Designing a minibinder against a GIY-YIG catalytic domain

The target is a GIY-YIG catalytic domain-containing protein from Thermoactinomycetaceae.

Target sequence: MNINFDRIIPVEDVLHPGFAYWLRKHDLSHSISGLYFFYNDTGNLLYIGWSSDLTKRVRTHLKGNANTKRFIAEVAEVRLLFADSFDAFREQYPECCEGVDIEYYLIEKMSPKYNDARPRPKVHP

Starting binder sequence: MDEAEVRRRIERFFEREYGRLLADPDEMSEEEVREVYEKLRQMERWFESIDAEGFSEENKHIFRSYYRFVRILRKLFEDELRRRA

Modelled complex:
């Protein structure tokens, strides 16, 4: 599958101590919503996530929250797909129509190495 | 050194240092920045002393990934020390 990412960012820029550094370098602003994708140095997809604030979520993940400890050292590249680009994505992939969760669709289709491959059980019986 | 011992050494380093390695250097004391920098340099030189050519493909990937990560972190801490000089 060939995704037209809005941004492709080396992990070094996200890890840079000045939080504003990578926002300026990559023309990002606060409160951008959408999907983030972590890739390793050979182009293999490690993880997909969604956030209402991509820049904060990506940096929090790469600065070592519990979910990313397993693979943070493998991350070489971060790619972003903004929510503003979702309509163009659905035109390219019509089976991901309105009402289909793009995050779930992409996790199932692309099988990232560290996402849970099985749906979570529904709440208590 | 065999690949199992190399992998254990890498895992132990990151288990012990995780919180400090990922902190922003500009928010740390100069003593803390220098201490983490020196640990990263020592680990980097250790990686450079290891011949991973004969490792399994999985362990080569782990080795390369962590070596790359150590070099990235070392540069961040080094740049902070230079900024403070």
């Amino acid at each position: 599958m060939n995704i037209n990412f809005d941004r492709i960012i080396p992990v070094e820029d996200v890890l840079h101590p000045g939080f504003a550094y990578w926002l300026r370098k990559h023309d990002l602003s606060h409160s951008i919503s959408g999907l983030y994708f972590f890739y390793n140095d050979t182009g293999n997809l490690l993880y997909i996530g969604w956030s209402s604030d991509l820049t904060k979520r990506v940096r929090t993940h790469l600065k070592g929250n519990a979910n990313t400890k397993r693979f943070i050292a493998e991350v070489a590249e971060v790619r972003l797909l903004f929510a503003d680009s979702f309509d163009a994505f659905r035109e390219q992939y019509p089976e991901c129509c309105e009402g289909v969760d793009i995050e779930y669709y992409l996790i199932e289709k692309m099988s990232p190495k560290y996402n849970d491959a099985r749906p979570r059980p529904k709440v208590h019986p | 050194m065999d690949e199992a011992e190399v992998r254990r050494r890498i895992e132990r380093f990151f288990e012990r240092e995780y919180g400090r390695l990922l902190a922003d250097p500009d928010e740390m004391s100069e003593e803390e920045v220098r201490e983490v920098y020196e640990k990263l340099r020592q680990m980097e030189r250790w990686f450079e002393s290891i011949d991973a050519e004969g490792f399994s493909e999985e362990n080569k990937h782990i080795f390369r990934s962590y070596y790359r990560f150590v070099r990235i972190l070392r540069k961040l801490f080094e740049d902070e020390l230079r900024r403070r000089a």

All structures and binding outcomes here are computational predictions, not measurements.

The first step is G54R/F69L. The binder's Gly54, in a loop, makes no lasting contact, while Phe69 in helix 3 rests against target Ile72 and Ala73. Would you expect the target to be held more firmly than by the starting design? No, less firmly, by prediction. Arg54 finds no partner, and Leu69 keeps Ala73 but loses Ile72. The smaller side chain may cover this nonpolar patch less well. The starting sequence remains the working design.

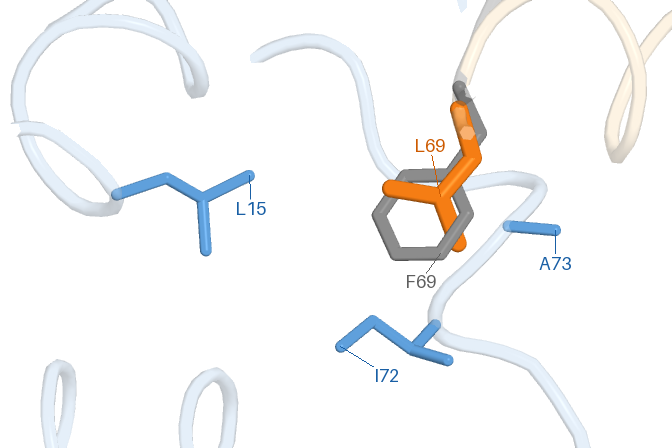
F69L near target Leu15, Ile72 and Ala73, with the old side chain gray, the new one orange and target residues blue. Only one of the repeated predictions is pictured each time, with dashes for its possible hydrogen bonds; the discussion ignores those that don't recur across predictions.

A23R/S29P changes two binder loop residues: Ala23 grazes target Lys63, and Ser29 has no steady contact. Keep or toss? Keep; predicted binding improves, and this becomes the working design. Arg23 still only grazes Lys63 and Pro29 gains no partner, so contacts do not explain the gain. Proline might stiffen the loop.

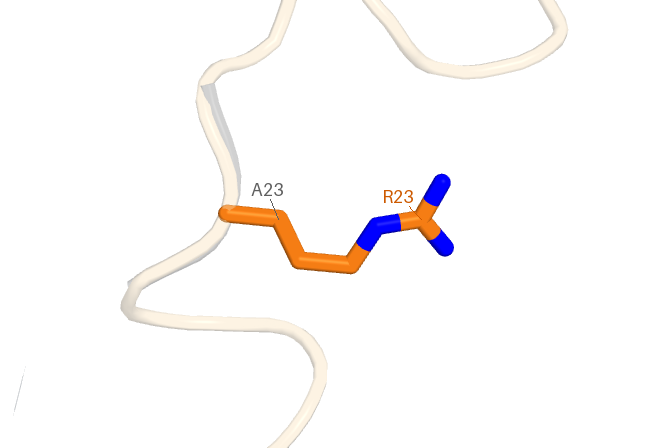
A23R, with no target residue close enough to draw.

E17N/D79G replaces binder Glu17 in helix 1 and Asp79 in helix 3, neither in steady contact with the target. Is this variant predicted to bind worse than the working design? Yes, and it is dropped. The new residues make no lasting contact either. Glycine may destabilize the helix, or the lost negative charges may matter.

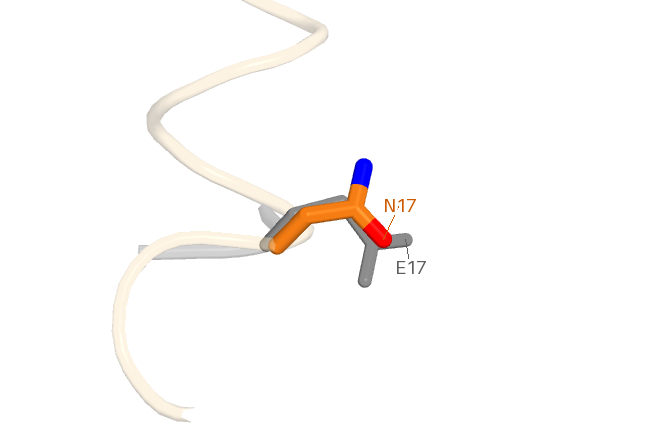
E17N, with no target residue within drawing range.

In G19D/D26Q, the binder's Gly19 in helix 1 has no partner, and loop residue Asp26 brushes target Pro17. Is predicted binding lower or higher afterward? Lower, so neither mutation is kept. Asp19 forms a salt bridge with target Lys69 and Gln26 settles against Pro17, but binder Arg68 loses its hydrogen bond to the backbone of target Val75. That loss may outweigh the new contacts.

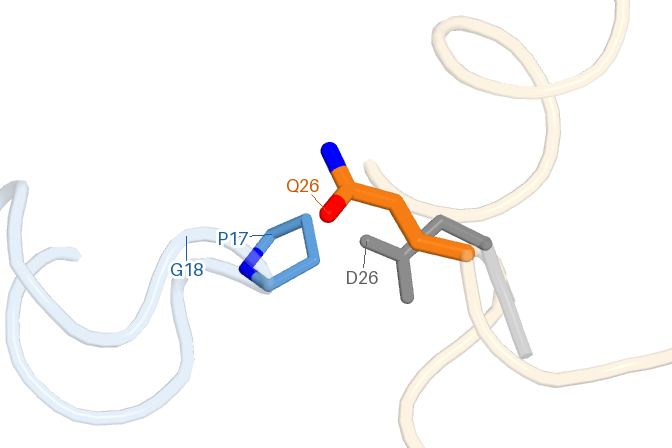
D26Q beside target Pro17 and Gly18.

R68L/F69L alters neighbors in helix 3. Binder Arg68 hydrogen-bonds to the target's Val75 backbone and lies against Ala76, while Phe69 touches target Ala73. Do you expect a firmer hold? No, the predicted hold is far weaker, and the variant is discarded. It has no reliable modelled placement on the target. Leucine's side chain cannot hydrogen-bond as arginine's does, a plausible cause, though the aromatic ring is removed too.

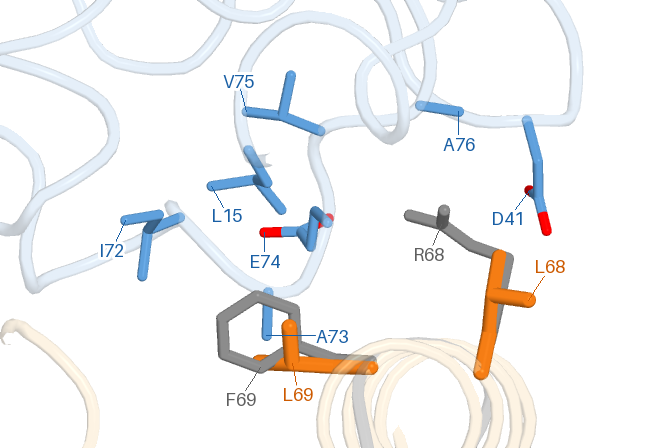
R68L/F69L laid onto the earlier design's pose, near target Asp41 and Ile72 through Ala76.

F14R/L21A/Y66H changes binder Phe14 and Leu21, both in helix 1 without steady contacts, and Tyr66 in helix 3, which leans on target Ala73. Keep or toss? Keep; computed binding improves, and all three join the working design. His66 still meets Ala73, Arg14 skims target Lys69 and Arg70, and Ala21 has no partner. Binder Tyr18 loses its packing against Lys69. These shifts offer no clear reason for the gain, and no single mutation can be credited.

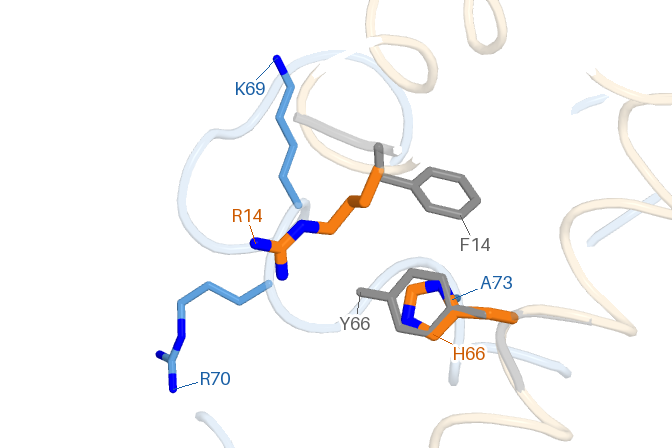
Y66H and F14R with target Lys69, Arg70 and Ala73.

D24Y/L76Y replaces the binder's loop residue Asp24, salt-bridged to target Arg59 and Lys63, and Leu76 in helix 3, which sits against target Leu15 and His16. Is the variant a worse binder in the model? Yes, so it is set aside. Tyr24 contacts target Pro17, Arg59 and Lys63, hydrogen-bonding to Arg59. Tyr76 adds Pro17 and a hydrogen bond to the target's Glu12 backbone. The extra contact probably fails to compensate for removing a negative charge beside basic residues.

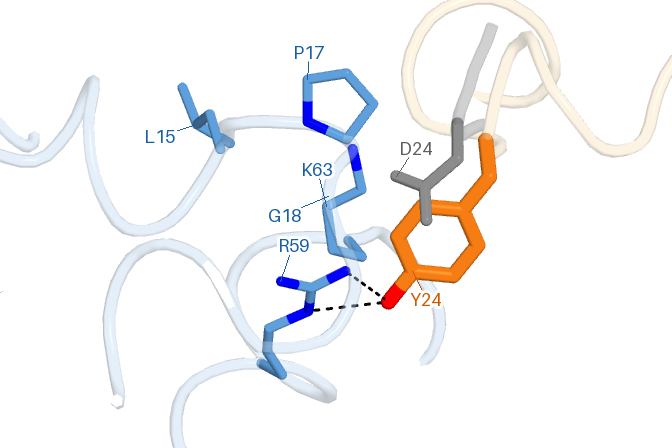
D24Y among target Leu15, Pro17, Gly18, Arg59 and Lys63.

In Y18S/L22M/F69M, binder Tyr18 in helix 1 lightly touches target Ile72 and Ala73, the pair Phe69 covers. Leu22, also in helix 1, makes a backbone hydrogen bond to target Lys63. Does predicted binding go down or up? Far down, and the working design stands. Ser18 has no steady contact, while Met22 keeps the bond and packs against Lys63. Met69 trades target Ile72 for Val11 and Leu15, and binder Arg68 loses its bond to Val75. Removing both aromatic rings may leave the patch poorly covered.

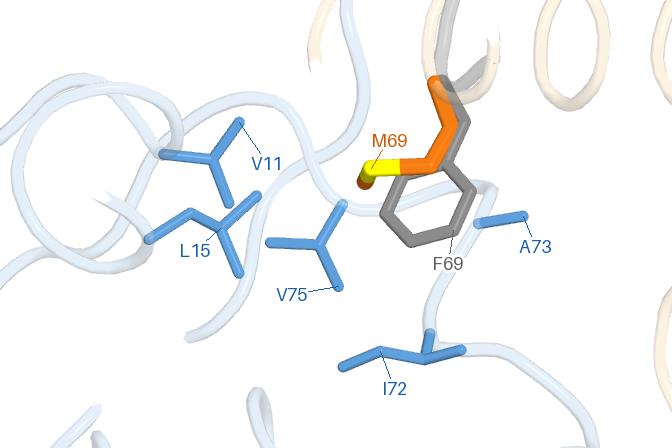
F69M with target Val11, Leu15, Ile72, Ala73 and Val75.

D26Q/F69L combines binder Asp26, at the fringe of target Pro17 and Gly18, with Phe69, on target Ile72 and Ala73. Should this hold the target more firmly? No, far less firmly in the prediction, and it is dropped. Gln26 lies against Pro17, and Leu69 again loses Ile72. Each mutation has already appeared in a weaker variant, so either or both could be responsible.

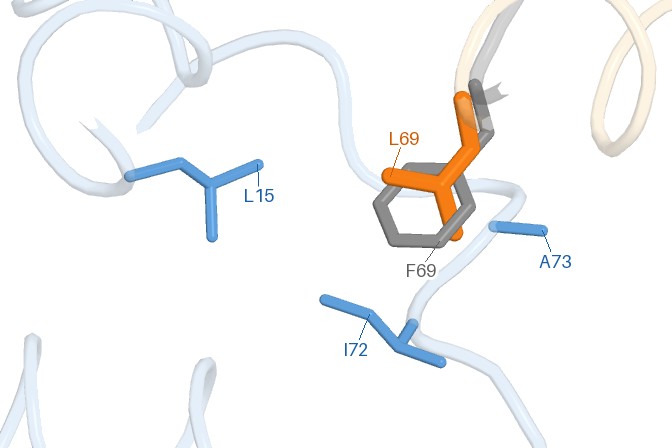
F69L beside target Leu15, Ile72 and Ala73.

S65N/F69L changes binder Ser65 in helix 3, which abuts target Glu74, along with Phe69 on target Ile72 and Ala73. Keep or toss? Toss; modelled binding worsens. Leu69 retains both partners this time, so losing Ile72 cannot be the whole story for leucine. Asn65 touches Ala73 and Glu74, and binder Arg68 pairs with target Asp41, but binder His61 loses its hydrogen bond and packing with Glu74. The larger residue at 65 may displace it.

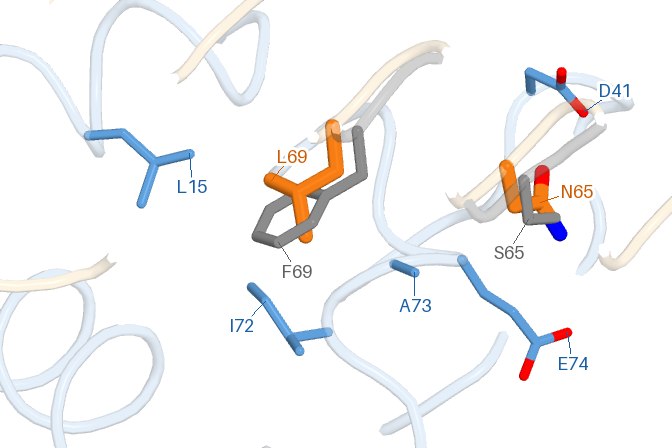
F69L and S65N near target Leu15, Asp41, Ile72, Ala73 and Glu74.

R23Y/R68L/F69I replaces binder Arg23, which grazes target Lys63; Arg68, which bonds to the target's Ala73 and Val75 backbone and touches Ala76; and Phe69, on target Ile72 and Ala73. Is predicted binding worse? Yes, far worse, and the variant is discarded. The model cannot place it with confidence. As with R68L/F69L, this suggests that aliphatic side chains cannot replace the arginine and phenylalanine together.

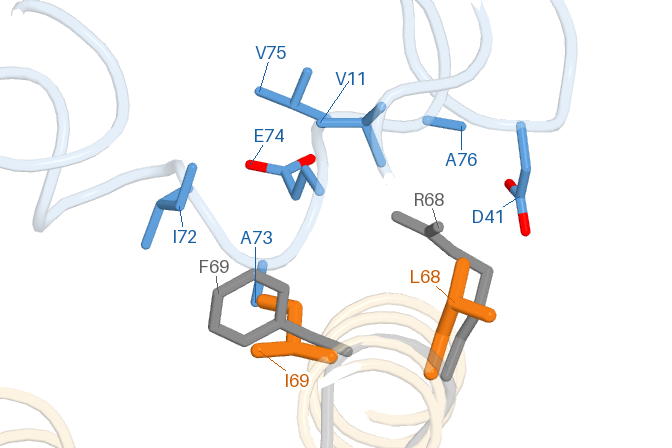
R68L and F69I laid onto the earlier design's pose, near target Val11, Asp41 and Ile72 through Ala76.

In Y18N/L22M/I72V, binder Tyr18 brushes target Ile72 and Ala73, and Leu22 bonds through its backbone to target Lys63. The binder's own Ile72, in helix 3, rests on target Glu12. Is computed binding lower or higher? Much lower, so nothing is carried forward. No dependable pose emerges to show the new contacts. Shrinking the side chains at 18 and 72 may remove supporting packing.

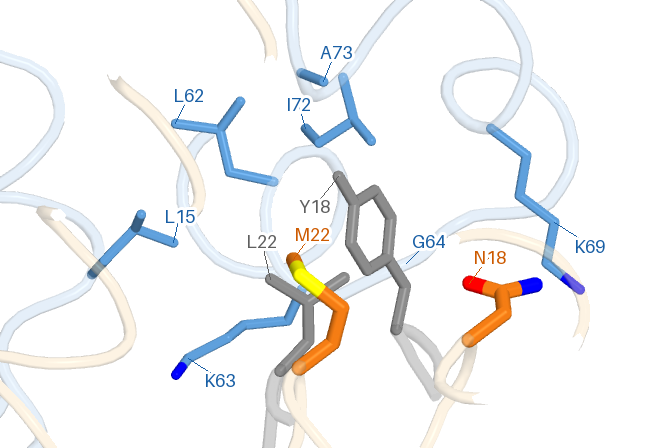
L22M and Y18N near target Leu15, Lys63, Lys69, Ile72 and Ala73.

L22M/P25V/S65I alters binder Leu22, bonded to target Lys63; loop residue Pro25, against target Pro17; and Ser65, against target Glu74. Would you expect a firmer grip? No, the predicted grip is far weaker, and the working design stays. All those contacts survive, Met22 adds packing on target Lys63 and Ile72, and binder Arg64 pairs with target Asp41. The contacts leave the loss unexplained, though a looser loop or a greasy side chain beside Glu74 could contribute.

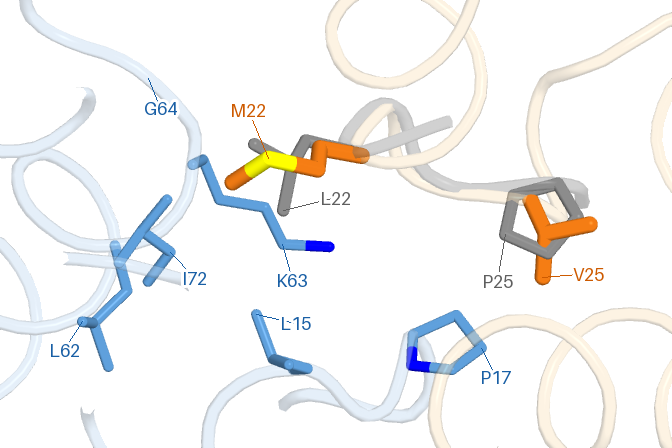
L22M and P25V with target Leu15, Pro17, Lys63 and Ile72.

G19D/L76I changes binder Gly19, which lacks a partner, and Leu76, which meets target Leu15 and His16. Keep or toss? Keep; predicted binding improves, and both enter the working design. Asp19 forms a salt bridge with target Lys69, Ile76 extends its packing to target Pro17, and binder Asp79 gains a hydrogen bond to His16. Charge pairing and a closer nonpolar fit may both help. The same bridge appeared in the weaker G19D/D26Q, so it does not guarantee a gain.

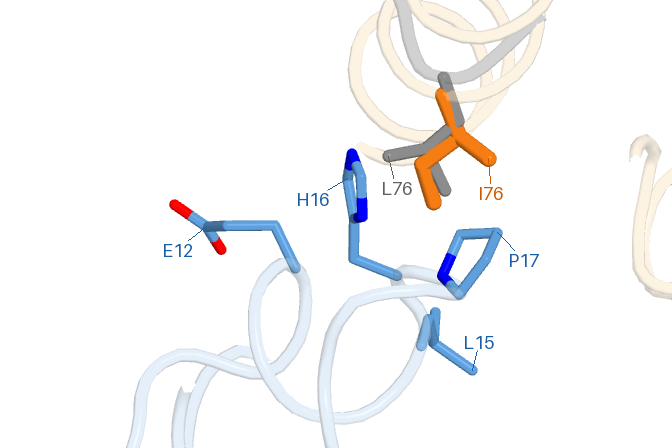
L76I with target Glu12, Leu15, His16 and Pro17.

R23W/S65L replaces binder Arg23, in slight contact with target Lys63, and Ser65, next to target Glu74. Is this variant expected to bind worse? Yes, far worse, and it is dropped. Its position on the target is uncertain. Every enlargement of Ser65 has accompanied a predicted loss, suggesting limited room, although Trp23 could also be at fault.

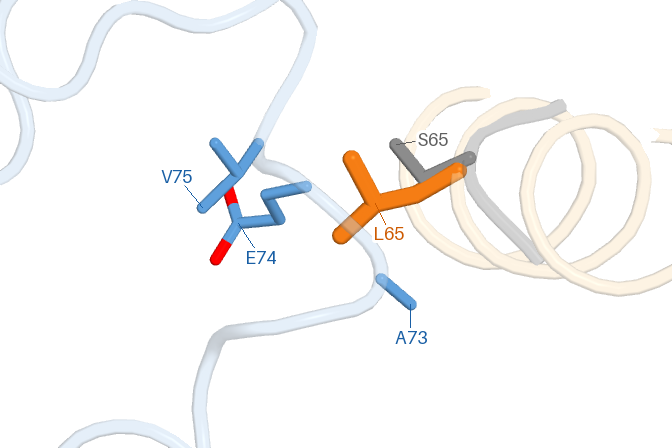
S65L laid onto the earlier design's pose, beside target Ala73, Glu74 and Val75.

In D26T/R64Y, binder Asp26 skims target Pro17, and Arg64 in helix 3 forms a salt bridge with target Asp41. Is predicted binding lower or higher? Lower, so the working design stands. Thr26 packs against Pro17, but Tyr64 has no steady partner, and binder Asp24 loses its bridge to target Lys63. The lost charge pairing is a likely reason.

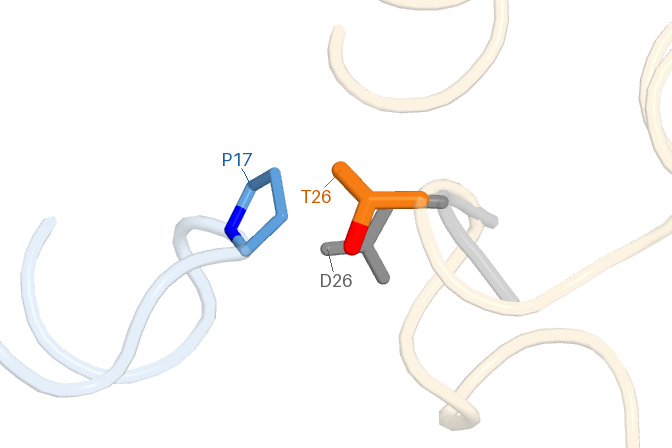
D26T beside target Pro17.

The best design overall carries F14R/G19D/L21A/A23R/S29P/Y66H/L76I. It has a confidently modelled interface and is predicted to bind far better than the starting design.

Final binder sequence: MDEAEVRRRIERFREREYDRALRDPDEMPEEEVREVYEKLRQMERWFESIDAEGFSEENKHIFRSHYRFVRILRKIFEDELRRRA

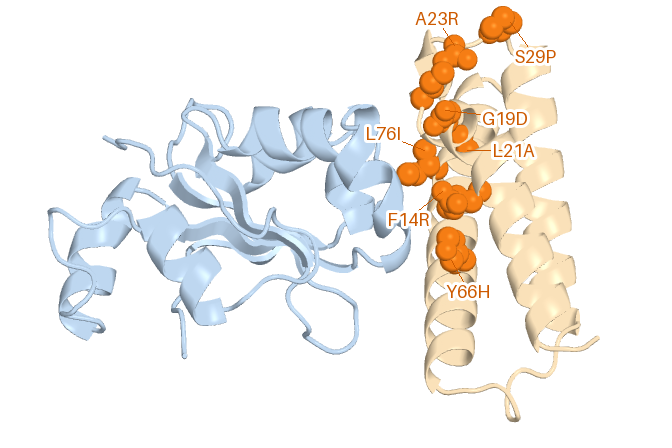
The final complex, with the target pale blue, the binder pale orange and side chains that differ from the start as orange spheres.

Because mutations came in groups, preferences at single positions are inferences. In binder helix 3, the predictions favor aromatic Phe69 over target Ile72 and Ala73, Arg68 bonding to the target's Val75 backbone, and small Ser65 with His61 at target Glu74. Arg64 pairs with target Asp41, His66 meets Ala73, and the binder's Ile72 rests on target Glu12. Aliphatic Ile76 suits target Leu15, His16 and Pro17, with Asp79 bonding to His16.

In binder helix 1 and the following loop, the predictions favor acids facing the target's basic residues: Asp19 at Lys69, and Asp24 at Arg59 and Lys63. They also favor retaining Tyr18, Leu22 with its backbone bond to Lys63, Pro25 against target Pro17, and Asp26. They weigh against replacing Phe69 with an aliphatic residue, enlarging Ser65, or trading the charges at binder positions 24, 64 and 68 for uncharged bulk, even where new contacts appear.